Designing an antibody against a winged helix DNA-binding domain protein

The surface this binder covers is mostly helical, with a few loop residues alongside. It mixes charged lysine, arginine and glutamate side chains with nonpolar leucine, valine and alanine. It belongs to a winged helix DNA-binding domain protein from Betaproteobacteria.

Target sequence: MTTPSSQSRDSKDAWRLGNAGRILGNAVTRFEARVLELMSDAGHADTRLPHVNLTRHLDLDGTRITELARRAHMTNAAMTELIDQCESLGLVVREVDASDKRARTVQFTDAGREWLAAFGKAVKKAERELLTEIGPEAAAVLLQGLGRYAGTVESIRVKDQGREKPAARLRSDRAE

The binder is an antibody Fv, made of heavy-chain (HC) and light-chain (LC) variable domains.

Starting design: VH: QVQLQESGPGLVKPSQTLSLTCSFSGFSVSDLYYDYGWIRQPSGKGLEWLAYIWGEIVKFYNPSLKSRLTISKDTSKNQVSLKITSVTAADTAVYFCARENYFYIDYWGQGTLVTVSS VL: DIQMTQSTSSLSASVGDRVTITCRASQRIKILLAWYQQKPGKAVKLLIYYTNVLYSGVPSRFSGSGSGTDYTLTISSLQQEDFATYFCQQSYTDTPTFGQGTKLEIK

Predicted structure:
């Protein structure tokens, strides 16, 4: 048994730690942890990542629950539980949709809007730190390439409700 | 192509509220890559950052002036506005609007002079 | 707040000269420094960001350097249109601050 050749075994398994998915996942984990730390510094220590998954997709003028679940890639049942949690934190409320009484929309409360402003500041600071750490040239290449790969333009346009002609518009177009 | 143009009152009396508007052309203020905001320069003095806005509700203010400043954005008019309450002669300056990303300002307006005088 | 100091408020120079303008930060700013050019009645122009990256359309006679707390803008061969006031700005913190400016005048 040559297992001090853990170096050898580590070489055979190195792809598990060095592949692009693992590297990207580690970077996201670090970024999100930093945002939560900054949120705690701003007086929002009870914020958890699932709450961000809801608020990330909620429009300032409200969003229907089914659309919110779709944007977050969650089932309606899972999104309802997350809404319950955010309601208990005072961040959102549920309302009957004015245009369709069978539908429910989620709205930010005043406290939720204050939370979102703090969250935006935390995200901007964390991004500044990330871009500073990797350097300006590397950052530009990396984020442009990752944005292209992730289809970020499509996801970002999810709130686009009354836009131009979307016929067979890019598969996602998303949102609205 | 991208142009920023300030609009302001020129003359404001002490204790009144100063209101400024920046109109963007060649670019939409709905773009979340950028912040939009205001910098001022009193005569013969350096530049002083006042405020930036990101999105609709994320606002950054110079801490020394924060209680007197209000920044807002009207995406439908492609405009960013600043109000400064309770002005004094110390608020006499050229006011510039600006577009910045995280690290630098890539476009400035030409500036508009505001004089606070009775 | 990070104080940015341009110790020279005014420089006299002739066309063709090599000019160096300095900027010092009150603490380390990790190369997050920009340089701007200001002429009366005109919009302020970005010259350099990240200490040494030229902004699009800026002539190659402009260059920047520095690290830590000490930064410089250099104009390698001064042209007539370069007579202006130059400001540095740090963007390391959420409260951007500017140097006082260095006015470059014709000798």
């Amino acid at each position: 048994m040559t297992t001090p050749s853990s170096q050898s075994r580590d070489s055979k398994d190195a792809w598990r730690l060095g592949n692009a998915g693992r590297i990207l996942g580690n970077a996201v984990t670090r970024f999100e942890a930093r945002v939560l730390e900054l949120m705690s510094d701003a007086g929002h220590a009870d914020t958890r990542l699932p709450h961000v998954n809801l608020t990330r997709h909620l429009d300032l003028d409200g969003t229907r629950i089914t659309e919110l679940a779709r944007r977050a890639h969650m089932t309606n049942a899972a999104m309802t539980e997350l809404i319950d949690q955010c309601e208990s934190l005072g961040l959102v409320v549920r309302e009957v949709d004015a245009s369709d009484k069978r539908a429910r929309t989620v709205q930010f409360t005043d406290a939720g809007r204050e939370w979102l402003a703090a969250f935006g500041k935390a995200v901007k600071k964390a991004e500044r730190e990330l871009l500073t750490e990797i350097g300006p040239e590397a950052a530009a290449v990396l984020l442009q390439g990752l944005g292209r790969y992730a289809g970020t333009v499509e996801s970002i346009r999810v709130k686009d409700q009354g836009r131009e002609k979307p016929a067979a518009r890019l598969r996602s177009d998303r949102a609205e | 192509q991208v142009q920023l143009q300030e609009s302001g009152p020129g003359l404001v009396k002490p204790s009144q509220t100063l209101s400024l508007t920046c109109s963007f052309s060649g670019f939409s203020v709905s773009d979340l890559y950028y912040d939009y905001g205001w910098i001022r320069q009193p005569s013969g003095k350096g530049l002083e950052w006042l405020a930036y806005i990101w999105g609709e509700i994320v606002k950054f203010y110079n801490p020394s002036l924060k209680s007197r400043l209000t920044i807002s954005k009207d995406t439908s008019k492609n405009q960013v506005s600043l109000k400064i309450t309770s002005v004094t002669a110390a608020d006499t300056a050229v006011y510039f609007c600006a577009r910045e990303n995280y690290f630098y300002i890539d476009y400035w307006g030409q500036g508009t002079l505001v004089t606070v005088s009775s | 707040d990070i104080q940015m100091t341009q110790s020279t408020s005014s420089l006299s120079a002739s066309v063709g000269d090599r000019v160096t303008i300095t900027c010092r930060a009150s603490q380390r700013i990790k190369i997050l420094l920009a340089w701007y050019q200001q002429k009366p009645g005109k919009a302020v122009k970005l010259l350099i960001y990240y200490t040494n990256v030229l902004y699009s359309g800026v002539p190659s006679r402009f260059s920047g350097s520095g690290s830590g707390t000490d930064y410089t803008l250099t104009i390698s061969s001064l042209q007539q249109e370069d007579f202006a006031t130059y400001f540095c700005q740090q963007s390391y913190t959420d409260t951007p601050t500017f140097g006082q400016g260095t006015k470059l005048e014709i000798k």

Binder residues carry HC or LC, and all other residues are the target's. Numbering runs sequentially along each chain and follows no antibody scheme. Every structure and outcome here is computed, and none has been tested by experiment.

1. Does swapping Y to F at LC position 92 improve predicted binding over the starting design? Prediction: No, it is a regression, and the starting design stays. In CDR-L3, LC Y92 only grazes R128. Phenylalanine keeps the ring and drops the hydroxyl, yet the candidate cannot be placed reliably on the target. So faint a contact does not explain the setback.

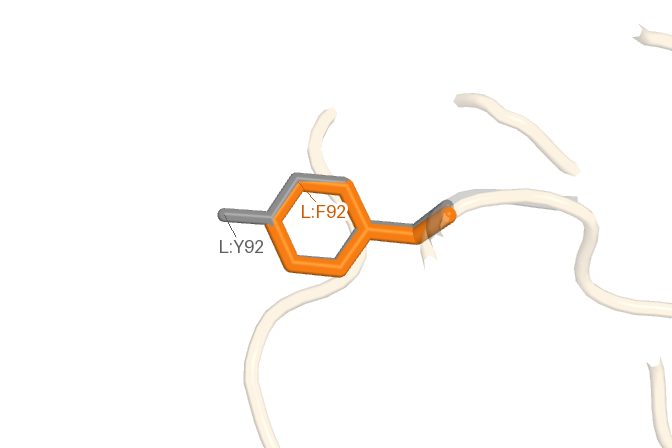
Y to F at LC position 92, laid onto the earlier pose, with the old side chain gray and the new one orange; target residues, blue in close-ups, are too distant to appear. Throughout, dashed lines are the polar contacts of just the one model drawn; the description keeps to bonds found in a majority of the models.

2. Does the candidate with I to W at HC position 57 lose predicted affinity? Prediction: Yes, a great deal, and the swap is dropped. HC I57, in CDR-H2, rests against a nonpolar patch formed by L60, L116 and A117. With tryptophan, no dependable binding arrangement emerges. Both side chains are hydrophobic, so the likely problem is fitting a broad, rigid double ring into this spot.

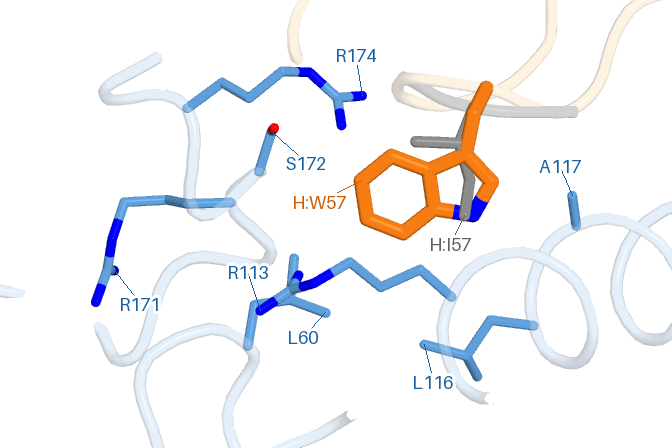
I to W at HC position 57, with target residues including L60, R113, L116 and A117.

3. With Y to N at HC position 102 and F to D at HC position 103, is the candidate expected to bind less or more avidly than the best design so far? Prediction: Far less avidly, so neither swap stays. In CDR-H3, HC Y102 lies against K124, E127 and L131, hydrogen-bonds to E127 and makes a backbone hydrogen bond with R128, while HC F103 covers L131. The candidate has no trustworthy placement. Small polar side chains probably cannot replace the rings' broad surfaces, though the blame cannot be divided between the swaps.

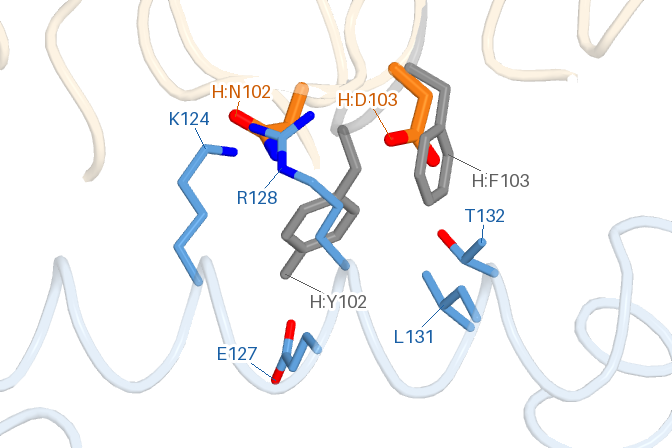
Y to N at HC position 102 and F to D at HC position 103, laid onto the earlier pose beside target K124, E127, R128, L131 and T132.

4. Does Y to F at HC position 33 represent an improvement in modelled binding? Prediction: Yes, a large one, and this becomes the best design so far. HC Y33, in CDR-H1, has no lasting contact with the target, whereas HC F33 meets L143. Removing the hydroxyl plausibly lets the ring settle against leucine without burying a polar group. The binder also shifts: HC L32 reaches L170, and HC Y102 gains a hydrogen bond to K124 and packing against R128. In exchange, HC W54 leaves G120, HC E56 leaves L60, and HC K59 loses its backbone hydrogen bond with K121.

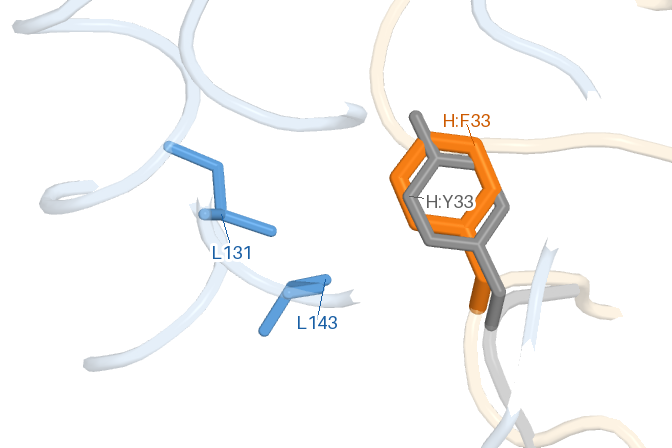
Y to F at HC position 33, with the old binder laid onto the new pose near target L131 and L143.

5. Does I to V at HC position 57 cost the binder predicted affinity? Prediction: Yes, the loss is large, and isoleucine stays. In the best design so far, HC I57 presses against L116, while the valine merely brushes A117. Valine is one carbon smaller and seems unable to span the gap in this pose.

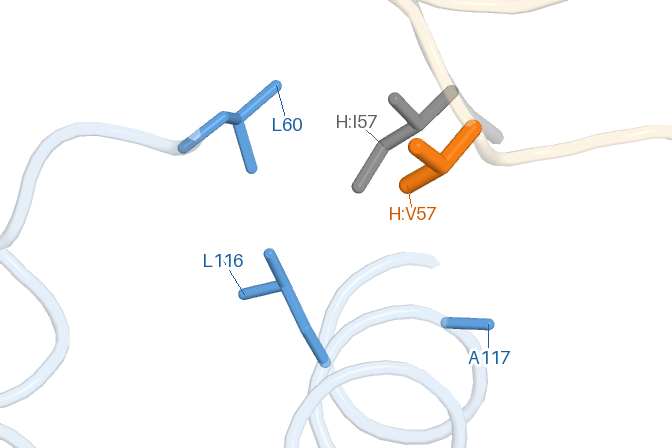
I to V at HC position 57, with target L60, L116 and A117.

6. Would you expect W to D at HC position 54 to make the design bind less or more avidly? Prediction: Much less avidly, and the candidate is set aside. HC W54, in CDR-H2, lies across V123 and K124. Aspartate forms a salt bridge with K124 instead, but the binder moves, separating HC L32 from L170 and HC F103 from T132 and breaking the hydrogen bond between HC Y102 and K124. A charge pair apparently cannot make up for the ring's nonpolar coverage.

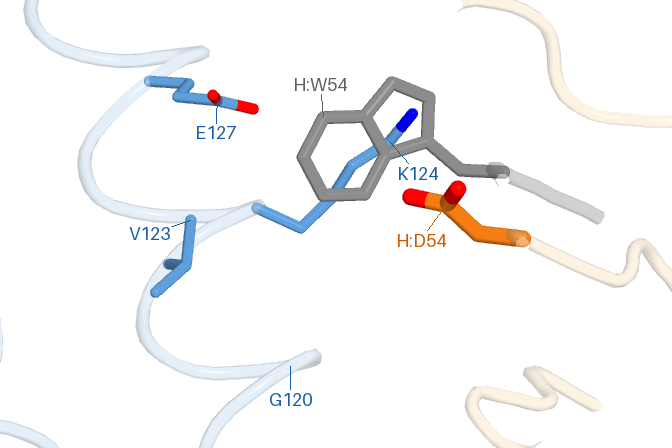
W to D at HC position 54, with target G120, V123, K124 and E127.

7. Is Y to K at HC position 102 an improvement in computed binding? Prediction: No, a regression, so tyrosine remains. HC Y102 hydrogen-bonds to K124 and E127, has a backbone hydrogen bond with R128, and nestles against these residues and L131. Lysine engages only E127, through packing and a salt bridge. As the pose shifts, HC W54 regains G120, but HC F33 loses L143 and HC F103 loses G135 and P136. A flexible chain probably braces this region less well than a ring.

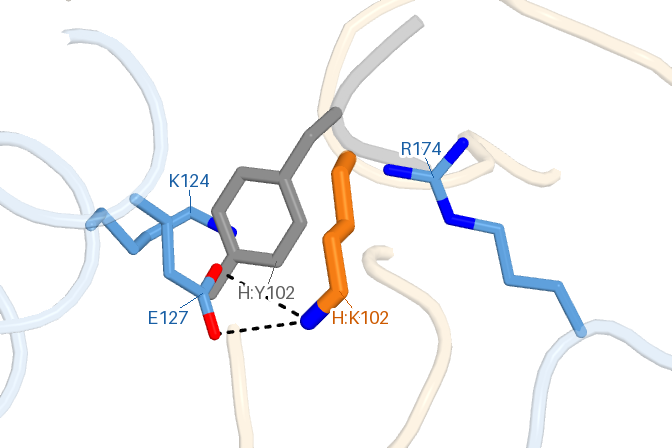
Y to K at HC position 102, with the old binder laid onto the new pose near target K124, E127 and R174.

8. Is predicted affinity lost with D to I at HC position 35? Prediction: Yes, heavily, and the swap is discarded. HC D35, in CDR-H1, forms a salt bridge with K124. Isoleucine offers that lysine neither a countercharge nor a side-chain hydrogen bond, and the candidate's position on the target becomes uncertain. This suggests that the salt bridge is an anchor.

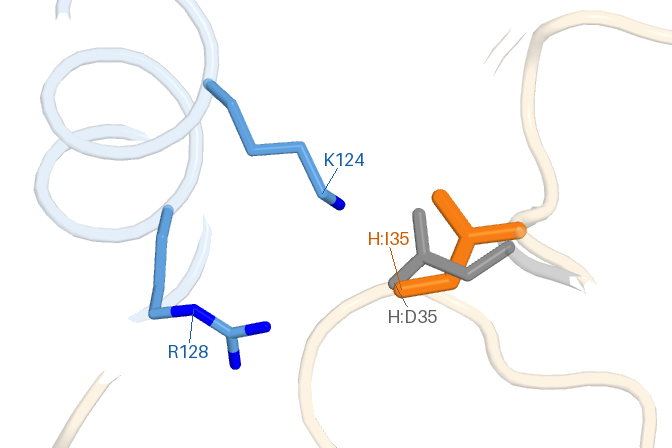
D to I at HC position 35, laid onto the earlier pose beside target K124 and R128.

9. Can you tell whether Y to W at HC position 102 is predicted to bind less or more avidly than the best design so far? Prediction: Less avidly, and tyrosine is kept. Tryptophan leans on K124 and R171 but reproduces none of the tyrosine's hydrogen bonds. The shifted binder recovers the backbone bond between HC K59 and K121, while HC F33 parts from L143, HC W54 from V123 and HC F103 from G135. Being aromatic seems insufficient here, and tyrosine's size and hydroxyl probably matter too.

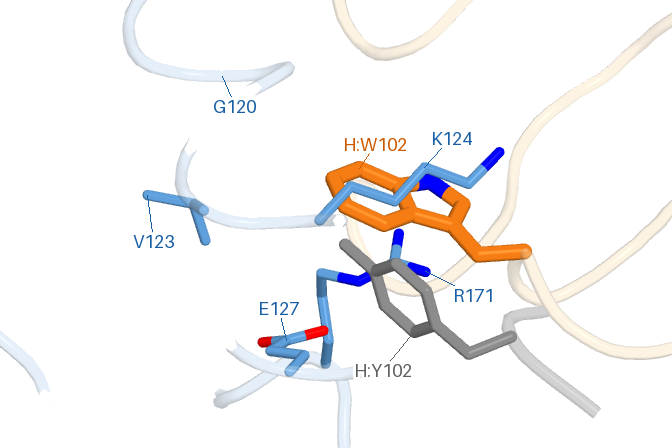
Y to W at HC position 102, with the old binder laid onto the new pose near target residues including K124, E127 and R171.

10. Does F to M at HC position 103 improve modelled binding? Prediction: No, it is a large regression and is not carried forward. HC F103 spreads over L131, T132, G135, P136 and A139, whereas methionine only skims L131. In the altered pose, HC W54 meets G120, HC E56 meets L60 and LC K30 meets T132. However, HC L32 loses L170, HC F33 loses L143, and HC Y102 no longer hydrogen-bonds to K124. Methionine is nonpolar but slender, and this patch appears to suit a flat ring.

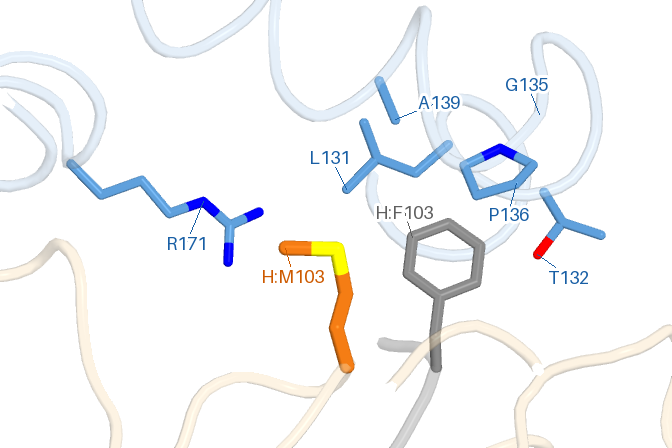
F to M at HC position 103, with target residues including L131, T132, G135, P136 and A139.

11. Does the candidate with Y to D at LC position 55 lose computed affinity? Prediction: Yes, by a wide margin, so the best design so far is unchanged. Neither residue at this CDR-L2 position holds a consistent target contact, so direct contacts do not explain the result. The pose nevertheless shifts, costing HC L32 its contact with L170, HC F103 its contact with G135, and HC Y102 its hydrogen bond to K124. LC Y55 may support the binder's own loops.

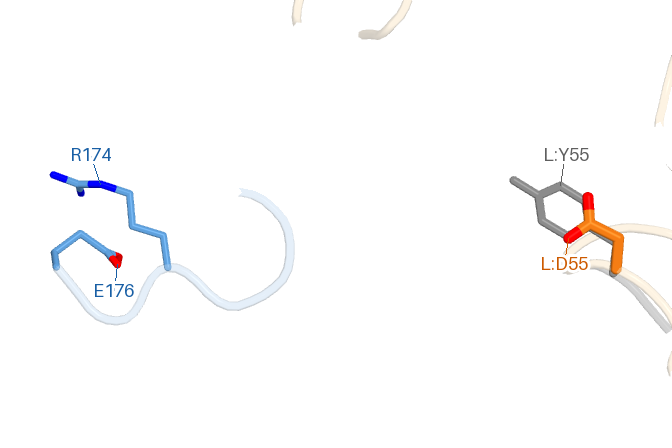
Y to D at LC position 55, with target R174 and E176.

12. With V to A at HC position 29, is the candidate expected to bind less or more avidly? Prediction: More avidly, and it becomes the best design so far, carrying HC A29 alongside HC F33. Neither valine nor alanine at this CDR-H1 position stays in touch with the target, and LC Y50 even loses a hydrogen bond to the backbone of T132. The contacts leave the gain unexplained, although a smaller side chain might let the loop sit more comfortably.

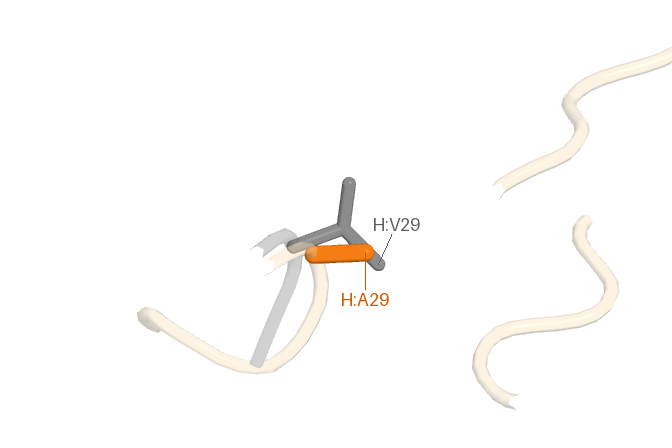
V to A at HC position 29, with no target residue near enough to be drawn.

13. Do F to L at HC position 33 and F to L at HC position 103 together improve predicted binding? Prediction: No, they bring a large regression, and both phenylalanines stay. HC F33 contacts L143, and HC F103 covers its patch from L131 to A139. With the leucines, no reliable complex is found. Branched side chains may fit these surfaces less well than rings, but either swap could account for most of the damage.

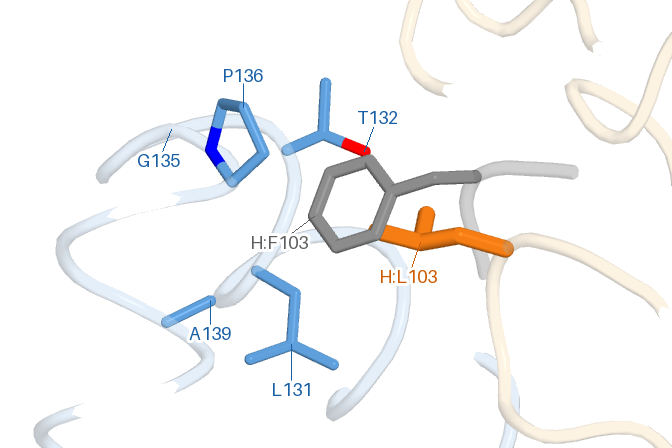
F to L at HC position 103, with target L131, T132, G135, P136 and A139.

14. With HC A29 now present, does W to D at HC position 54 lose predicted affinity? Prediction: Yes, affinity is lost, and tryptophan is retained. The ring's contacts with V123 and K124 give way to packing and a salt bridge between aspartate and R171. The binder shifts, and HC Y102 loses its hydrogen bond to K124. Aspartate finds a different positive partner this time, yet again seems a poor trade for the large ring.

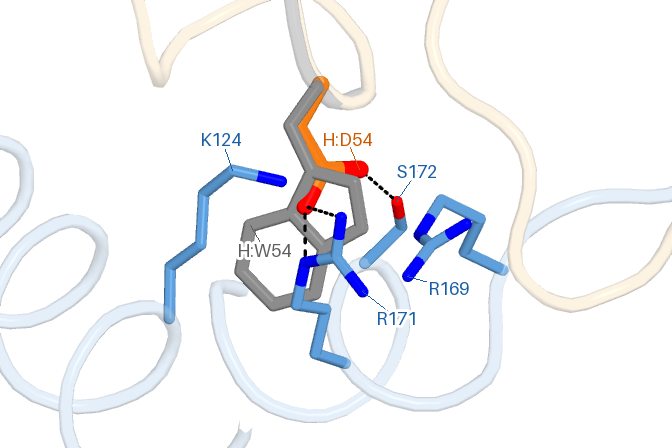
W to D at HC position 54, with the old binder laid onto the new pose near target K124, R169, R171 and S172.

15. May I ask whether the candidate with I to V at HC position 57 and L to F at LC position 32 is predicted to bind less or more avidly than the best design so far? Prediction: More avidly, and both swaps are kept. The binder adopts a different pose. HC V57 touches both L60 and L116, where isoleucine reaches only L116. In CDR-L1, LC F32 lies against R128 and L131, replacing leucine's contact with T132. An aromatic face can suit both arginine's flat end and a nonpolar leucine. Valine alone fares badly in candidate 5, so its fit probably depends on its surroundings, but LC F32 is never tested alone and the credit belongs to the pair.

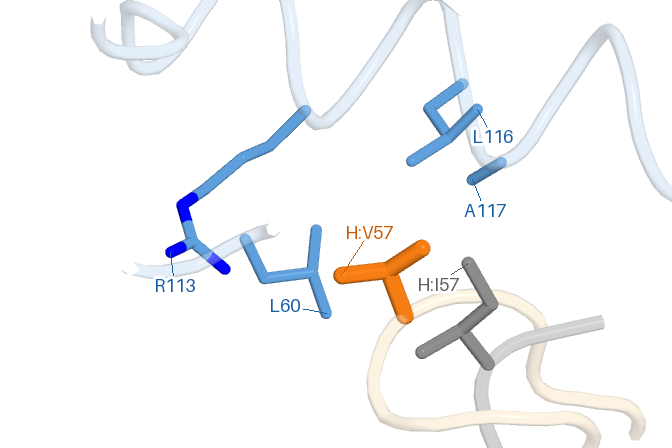
I to V at HC position 57, with target L60, R113, L116 and A117.

Candidate 15 is the best design overall, with far better predicted binding than the start and a confidently modelled interface. It carries V to A at HC position 29, Y to F at HC position 33, I to V at HC position 57 and L to F at LC position 32.

Final design: VH: QVQLQESGPGLVKPSQTLSLTCSFSGFSASDLFYDYGWIRQPSGKGLEWLAYIWGEVVKFYNPSLKSRLTISKDTSKNQVSLKITSVTAADTAVYFCARENYFYIDYWGQGTLVTVSS VL: DIQMTQSTSSLSASVGDRVTITCRASQRIKIFLAWYQQKPGKAVKLLIYYTNVLYSGVPSRFSGSGSGTDYTLTISSLQQEDFATYFCQQSYTDTPTFGQGTKLEIK

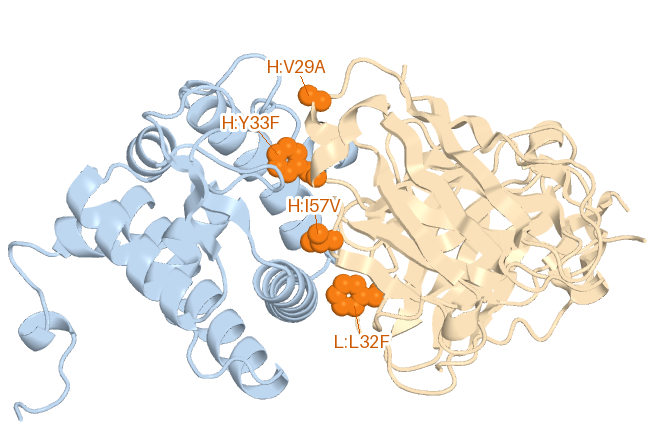
The whole final complex, with the target pale blue, the binder pale orange and the side chains that differ from the start as orange spheres.

What does this target want from a binder? The predictions favor acidic partners for its basic helical residues: HC D35 for K124 and LC D94 for R128, which also makes backbone hydrogen bonds with LC S91, LC Y92 and LC T93. Around these they favor aromatic rings. In the final pose, HC W54 covers G120, V123 and K124, HC Y102 meets E127 and L143, and HC F103 and LC F32 share R128 and L131. Near L60 and L116, HC position 57 suits a modest aliphatic side chain, with isoleucine or valine preferred according to context.

The predictions also favor a small HC A29, which ends up against R169, and phenylalanine over tyrosine at HC position 33, although that ring is not among the final contacts. They argue against trading interface rings for charged or aliphatic side chains, putting tryptophan at HC position 57 or 102, or making HC position 35 nonpolar. They likewise favor keeping LC Y55 and LC Y92, since a residue with little or no target contact is not necessarily free to change.